Student: The target is a response regulator with CheY-like receiver, AAA-type ATPase and DNA-binding domains, from Nitrososphaerota, possibly shown as just one domain.

Target sequence: MVVDDEPDVVFTIKKVLESDGFEVDAFYDSDLALKRFKGGLYDLLILDVRMPVMNGFELYAKLQDIDDKIKVIFMSALSDLEEYEMAGKEEDPRRRKRHFIQKPVGNKDLIERVNTLLSF

Starting nanobody, numbered sequentially along the chain: QVQLVESGGGLVQAGDSLRLSCAASGRTFDIDALGWFRQAPGKERERVASIYIEYGLEDYADSVKGRFTISRDNAKRTLYLQMNTLKPEDTAVYYCAALDSSFRIYWGQGTQVTVSS

Computed backbone of the complex, before any changes:
């Protein structure tokens, strides 16, 4: 599942991952992603950190309540990474899953990181 | 850099139990996941079991569920694999692996496990 409020980003990630044989459900809206999420359906979440209404960390916390085995990659600009790492480190379970990708990310680099994480 | 050293491999009979150990040293503060992998002759390396350190999230290959248990001792920086009810199909080189926050995988040297009928 890929969630990012920027449609061009979501479309690009979906296409890149599908070209490598992945099945991708893509959403522009955290609330819709939460409503459509089904426990046991997904192997990996790719979540943008900065989203309106419900940010990527808040979405992950709610999805993890449904499926506690779900893996995540957060996508963020560098400045957002530093802010969120400091603010959520002790109190937010999603901070314990420390796999971030700084935007922009190259197609090959994205595929390699997804495959590396899924190999565990 | 993290360094991983496996021990506890050997030759056993089918139905026996064996416990593998993996000692981790060096820079371990940014390690997010640990795992056991194995490679049988003529086969690709496969994941056996993994643990995500912060949540204790464990995952197992279907072929070992109910027989193998991954665990760790945080104080000793040691990862374990308890292997019960061993089968000849479990014969492989077993590797300890670590995944850091930068998506890098570190591998141990491997330890041979041979299960005879």
């Amino acid at each position: 599942m890929v969630v990012d409020d920027e449609p061009d980003v979501v479309f690009t990630i979906k296409k890149v991952l599908e070209s490598d044989g992945f099945e991708v459900d893509a959403f522009y809206d955290s609330d819709l992603a939460l409503k459509r999420f089904k426990g046991g359906l997904y192997d990996l979440l790719i979540l943008d950190v900065r989203m309106p209404v419900m940010n990527g960390f808040e979405l992950y916390a709610k999805l993890q309540d449904i499926d506690d085995k779900i893996k995540v990659i957060f996508m963020s600009a560098l400045s957002d990474l530093e802010e969120y790492e400091m603010a959520g480190k002790e109190e937010d379970p999603r901070r314990r899953k420390r796999h971030f990708i700084q935007k922009p990310v190259g197609n090959k680099d994205l595929i390699e990181r997804v495959n590396t994480l899924l190999s565990f | 850099q993290v360094q991983l050293v496996e021990s506890g491999g050997g030759l056993v009979q089918a139905g026996d139990s064996l416990r593998l150990s993996c000692a981790a040293s060096g820079r371990t503060f940014d390690i997010d996941a640990l795992g056991w992998f194995r490679q049988a002759p003529g086969k690709e390396r496969e994941r056996v079991a993994s643990i995500y350190i912060e949540y204790g999230l464990e995952d197992y290959a279907d072929s070992v569920k109910g027989r193998f248990t991954i665990s760790r001792d945080n104080a000793k920086r040691t990862l374990y694999l308890q292997m019960n009810t061993l089968k000849p199909e479990d014969t492989a080189v077993y590797y300890c692996a670590a995944l850091d926050s930068s998506f890098r995988i570190y591998w141990g040297q491997g330890t041979q496990v041979t299960v005879s009928s």

Tutor: All structures and binding outcomes here are computed, not measured.

Student: What do Y55Q and F103D do in the first round?

Tutor: Binder Y55, in CDR2, grazes target Y60, Q64 and R95, while F103, in CDR3, rests against target I73, H99, I101, R113 and L117. The variant is predicted to bind much more weakly, with no reliable pose. Putting a charge on that largely hydrophobic patch is probably costly, though Y55Q may contribute.

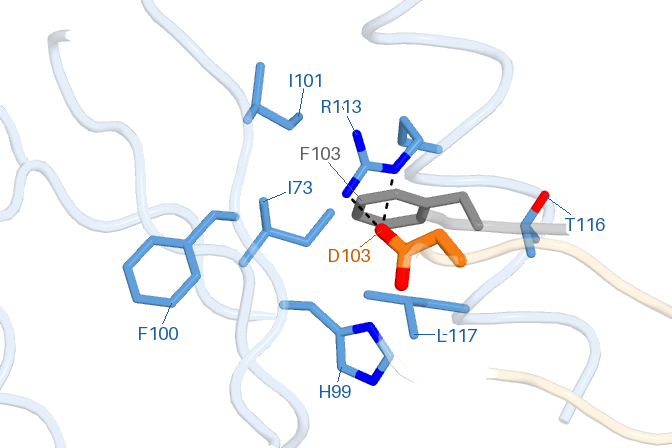
F103D near target I73, H99, I101 and L117, with the old side chain gray, the new one orange and target residues blue. These views use one predicted model apiece and draw its polar contacts as dashes; only those that persist from model to model count as bonds in the text.

Student: And F103D with I105H?

Tutor: Binder I105, also in CDR3, lies against target T116 and F120. Predicted binding is again far weaker, and the placement is uncertain. Both changes make nonpolar contacts more polar, which likely suits this surface poorly.

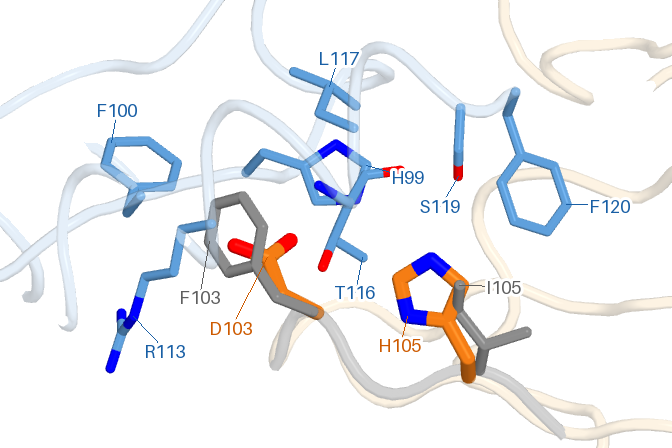
F103D and I105H, overlaid on the earlier pose, near target H99, T116, L117 and F120.

Student: What about I31F and G35M in CDR1?

Tutor: Binder I31 brushes target R98, and G35 brushes target F120. The pair is predicted to bind much more weakly, and no convincing complex emerges. Glycine has no side chain, so methionine may crowd the space around F120.

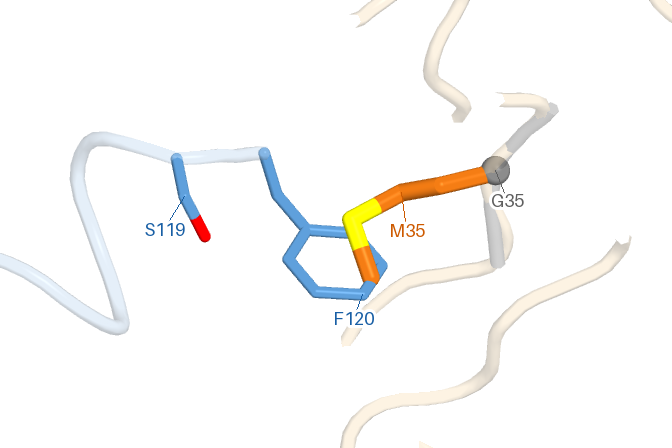
G35M, overlaid on the earlier pose, near target S119 and F120.

Student: Y52S with F103Y?

Tutor: Binder Y52, in CDR2, leans on target K71, and F103 covers the patch around target I73. This variant is expected to bind far more weakly, without a dependable pose. Losing one ring or burying a hydroxyl on the other could each explain it.

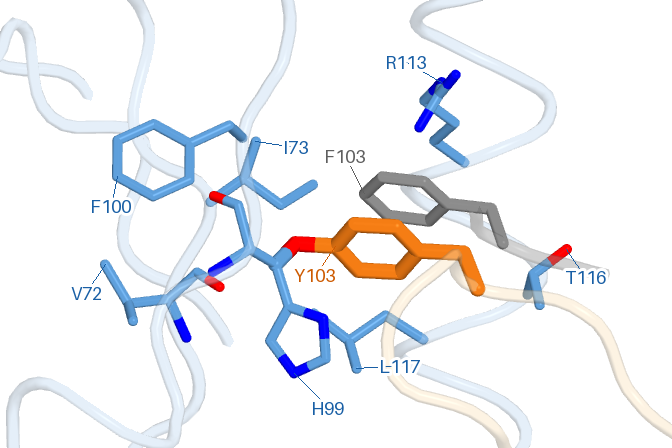
F103Y near target I73, H99, R113 and L117.

Student: How do L99M and D100E fare?

Tutor: In CDR3, binder L99 meets target L117 and F120, and the backbone of D100 hydrogen-bonds to target H99. Much weaker binding is predicted, with the pose unresolved. Both changes preserve the chemistry, so the loop may need a precise shape.

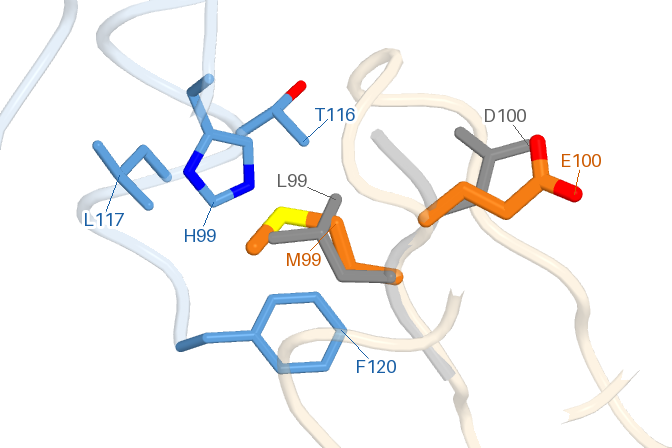
L99M and D100E near target H99, L117 and F120.

Student: D32Y with F103P?

Tutor: Binder D32, in CDR1, forms a salt bridge with target R98 and a hydrogen bond with H99; F103 sits on its hydrophobic patch. The variant is predicted to bind more weakly and has no trustworthy pose. Proline removes the ring and constrains the backbone, but the salt bridge goes too, so the cause is unclear.

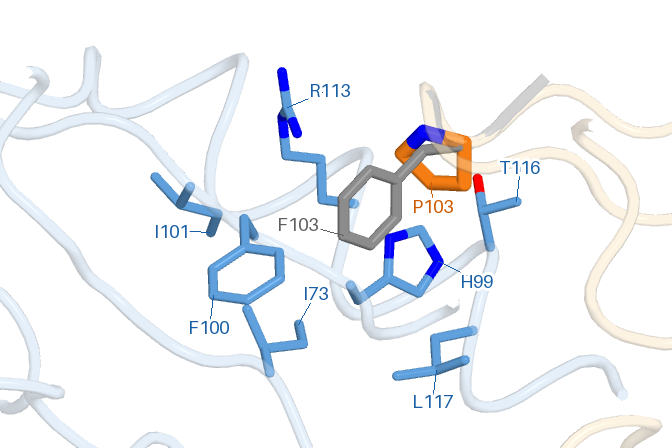
F103P near target I73, H99, I101 and L117.

Student: And I31W alone?

Tutor: Binder I31 only skims target R98. With tryptophan, the design is expected to bind more weakly. The new ring finds no lasting contact. Binder Y55 gains target Y60 and R94, but L99 loses target L117, suggesting that the bulk shifts the binder unfavorably.

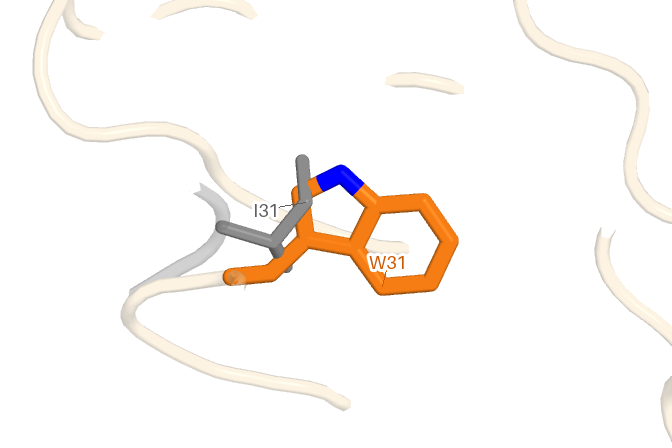
I31W, with no target residue close enough to draw.

Student: What about D32Y with Y55N?

Tutor: Binder D32 holds target R98 and H99, while Y55 grazes target Y60, Q64 and R95. This pair is predicted to bind more tightly and becomes the best design so far. Y32 lies against target K97, R98 and H99, and N55 brushes target Y60, Q64 and D68. Binder F29, I53 and E54 also pick up target K97. That broader contact may outweigh the lost salt bridge, though neither change can be credited alone.

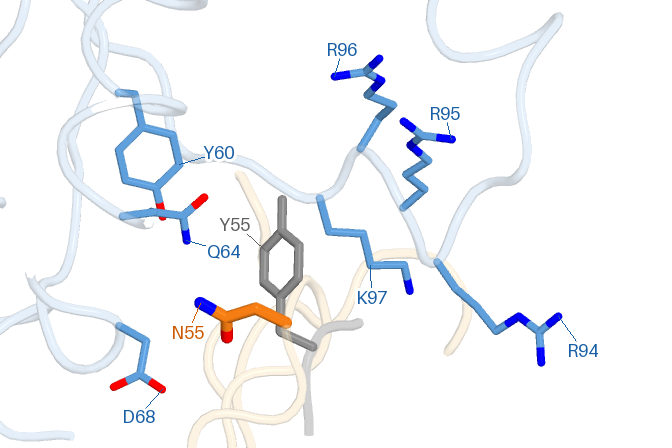
Y55N near target Y60, Q64, D68 and R95.

Student: From that design, Y32N with E58T?

Tutor: Binder Y32 covers target K97 to H99, and E58, in CDR2, just reaches target K69. The variant is predicted to bind about as tightly, so neither change is kept. N32 hydrogen-bonds to the target's K97 backbone and N55 to its D68 and I70 backbones, while T58 has no stable contact. Binder F29, I53 and E54 lose K97, so gains and losses may cancel.

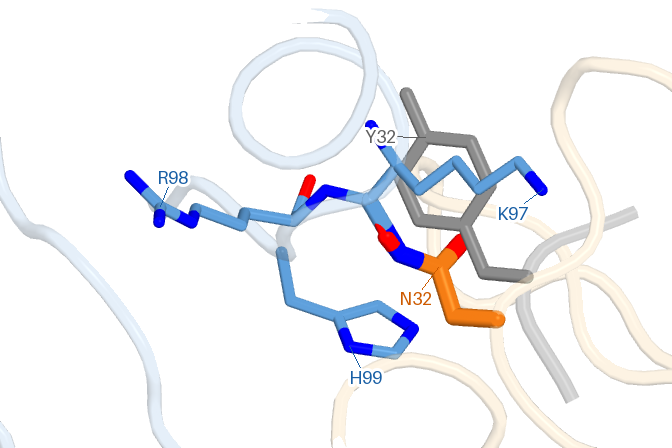
Y32N near target K97, R98 and H99.

Student: L99Y?

Tutor: Binder L99 now nestles among target H99, L117 and F120. Tyrosine is predicted to make it bind far more weakly, leaving no credible pose. Together with the methionine variant, this suggests a space fitted to leucine's compact, branched shape.

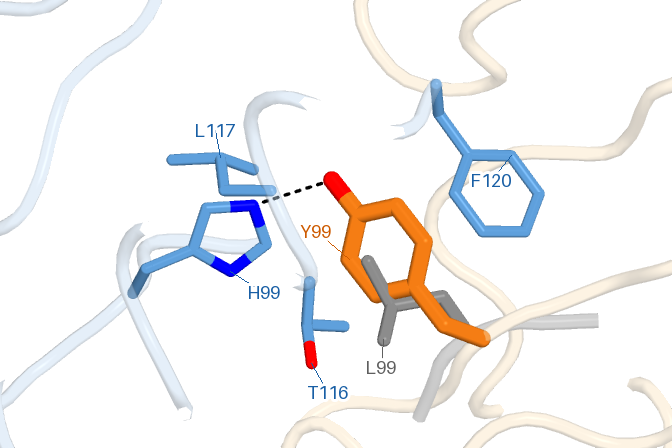
L99Y near target H99, L117 and F120.

Student: F29L with A97K?

Tutor: The backbone of binder F29, in CDR1, hydrogen-bonds to target K97, and binder A97, in CDR3, touches target F120. The prediction is much weaker binding. L29 keeps the backbone bond, and the new lysine touches F120 and hydrogen-bonds to target S119. However, binder F37 loses F120, and I53 and E54 lose target K97. A long, charged side chain probably disturbs the packing around F120.

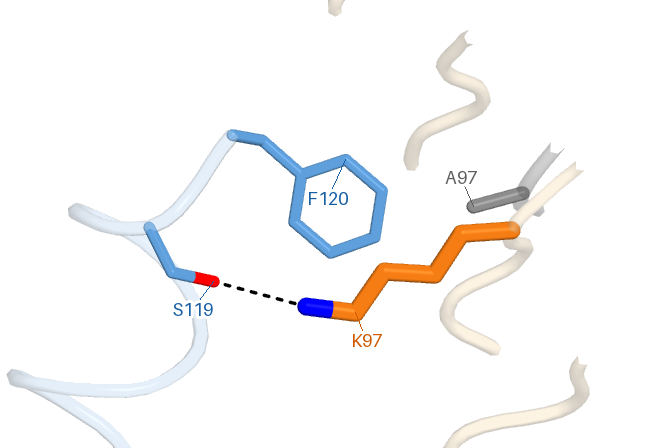
A97K near target S119 and F120.

Student: What does Y32N do by itself?

Tutor: It replaces the ring lying on target K97, R98 and H99. The design is predicted to bind more tightly, making it the best design so far. N32 hydrogen-bonds to the target's K97 backbone and still touches H99. Binder Y52 and N55 gain bonds to the backbones of target V72 and D68, respectively, although I53 and E54 lose K97. The small amide seems to suit this exposed backbone, and E58T probably masked that benefit earlier.

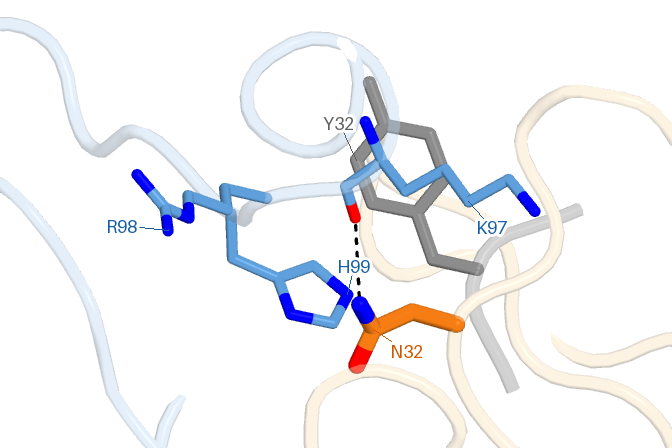
Y32N beside target K97, R98 and H99.

Student: Keeping N32, what about F29D and L57A?

Tutor: Binder F29 now only grazes target K97, while L57, in CDR2, rests on target K69 and K71. Tighter binding is predicted, and this becomes the best design so far. D29 makes a salt bridge with target R96 and a backbone hydrogen bond with K97. A57 retains target K69, which N55 now touches too. An acid plausibly suits this basic stretch, but L57A may share the credit.

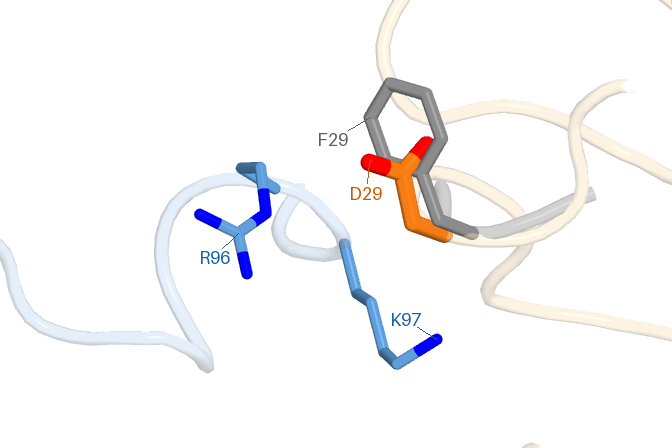
F29D near target R96 and K97.

Student: A33I with S102N?

Tutor: Binder A33, in CDR1, touches target F120, while S102, in CDR3, has no consistent partner. Together they are predicted to bind more weakly. I33 still meets F120 and N102 skims target H99, but binder S50 loses its packing on F120 and Y52 its bond to target V72. The larger isoleucine may displace its neighbors.

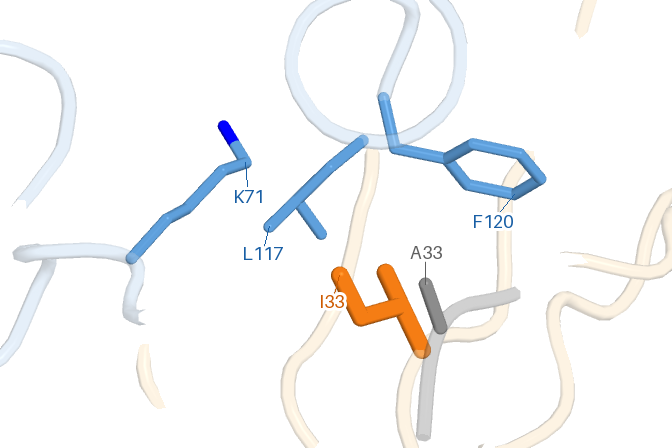
A33I near target K71, L117 and F120.

Student: L34M with Y52M?

Tutor: Binder L34, in CDR1, brushes target F120. Y52 contacts target K71 and L117 and hydrogen-bonds to the V72 backbone. This variant is expected to bind more weakly. M34 still brushes F120, but M52 keeps only K71, and binder D29 loses target R96 and K97. Methionine lacks tyrosine's ring and hydroxyl, which likely matters here.

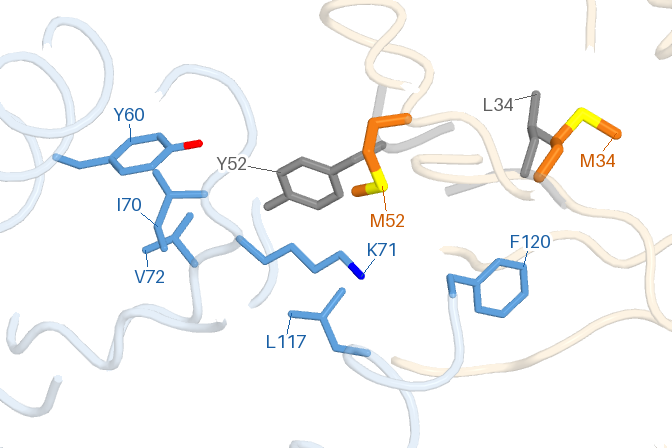
Y52M and L34M near target K71, V72, L117 and F120.

Student: And Y52L with I105T?

Tutor: Binder Y52 spans target K71, V72 and L117, while I105 meets target T116 and F120. Again the design is predicted to bind more weakly. L52 merely skims target D68 to K71, T105 keeps only F120, and the D29 salt bridge disappears. New hydrogen bonds from binder N32 and E54 apparently do not compensate.

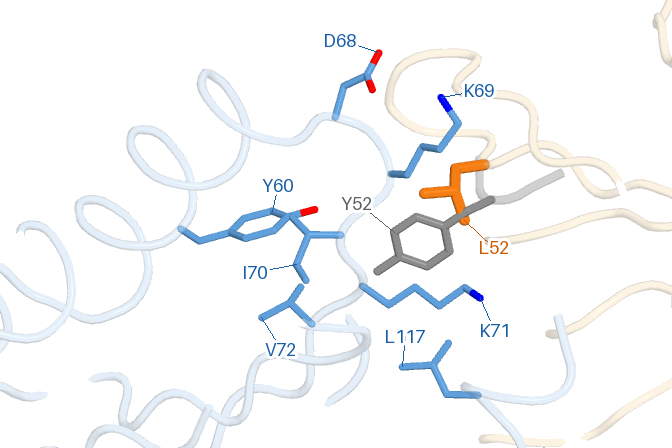
Y52L near target K69, K71, V72 and L117.

Student: S102N on its own?

Tutor: Binder S102 makes no lasting contact with the target. Predicted binding is essentially unchanged, and serine stays. N102 finds no partner either, which points to A33I as the cause of the earlier pair's loss.

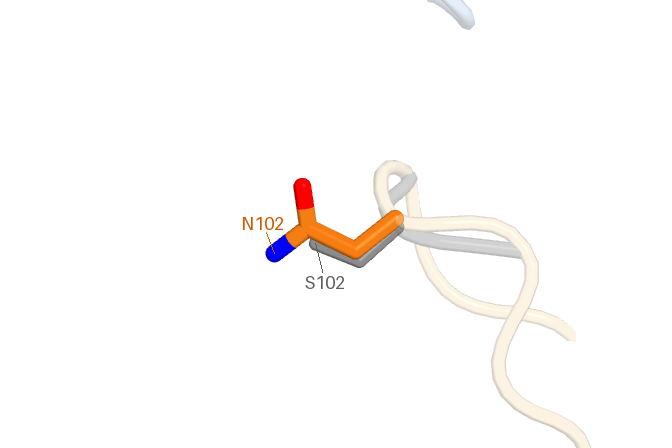
S102N, with no target residue near enough to draw.

Student: G35W?

Tutor: Binder G35 lies just within reach of target F120. The variant is predicted to bind far more weakly, with no reliable placement. As with methionine, a large side chain probably takes the room that F120 needs.

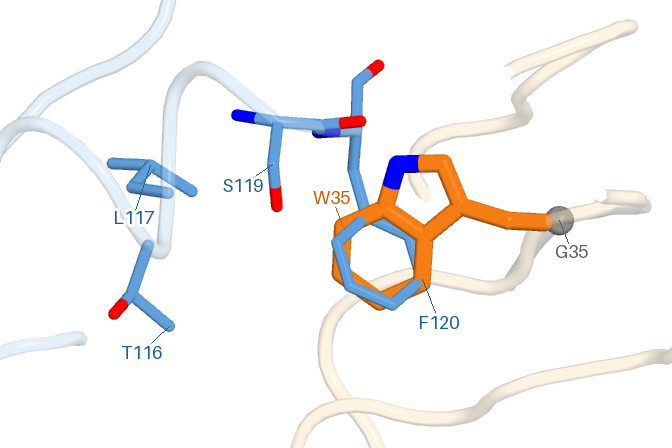
G35W, overlaid on the earlier pose, near target L117, S119 and F120.

Student: D30Q with I105L?

Tutor: Binder D30, in CDR1, grazes target R96 and K97, and I105 sits against target T116 and F120. Weaker binding is predicted. Q30 still grazes both partners, but L105 loses T116, and binder L99 trades target H99 for T116. Either the altered packing or the lost negative charge beside a basic stretch could be responsible.

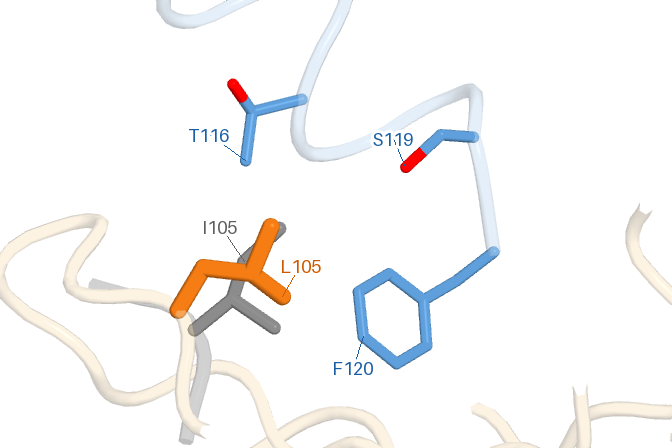
I105L near target T116, S119 and F120.

Student: Which design is best overall?

Tutor: The one carrying F29D, D32N, Y55N and L57A relative to the start. It has a confidently modelled interface and is predicted to bind much more tightly than the starting nanobody.

Final sequence: QVQLVESGGGLVQAGDSLRLSCAASGRTDDINALGWFRQAPGKERERVASIYIENGAEDYADSVKGRFTISRDNAKRTLYLQMNTLKPEDTAVYYCAALDSSFRIYWGQGTQVTVSS

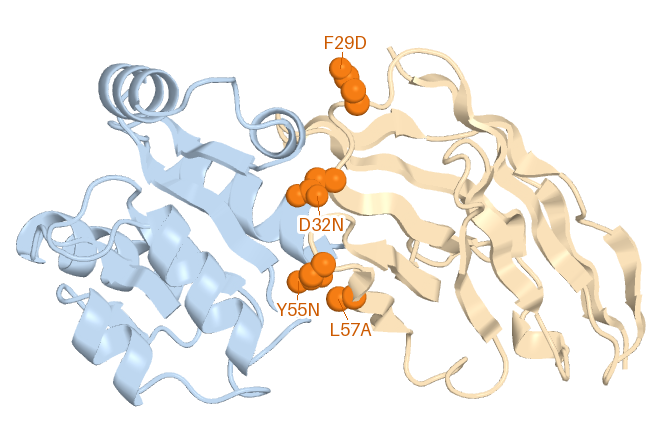
The final complex, with the target pale blue, the binder pale orange and side chains that differ from the start as orange spheres.

Student: So what does this target want from a binder?

Tutor: The predictions favor a close fit around target F120, with small binder residues at A33, G35 and A97, nonpolar L99 and I105 alongside, and support from F37, R47 and S50. They favor phenylalanine at binder 103 against target I73, H99 and I101, and tyrosine at 52 against target K71 and V72, although those positions were only changed in pairs.

Around that core, they favor short polar side chains: binder D29 beside target R96, N32 at the target's K97 backbone, and N55 at its D68 and I70 backbones. They disfavor extra bulk near F120 or at binder 31, charge in the hydrophobic contacts, and reshaping L99.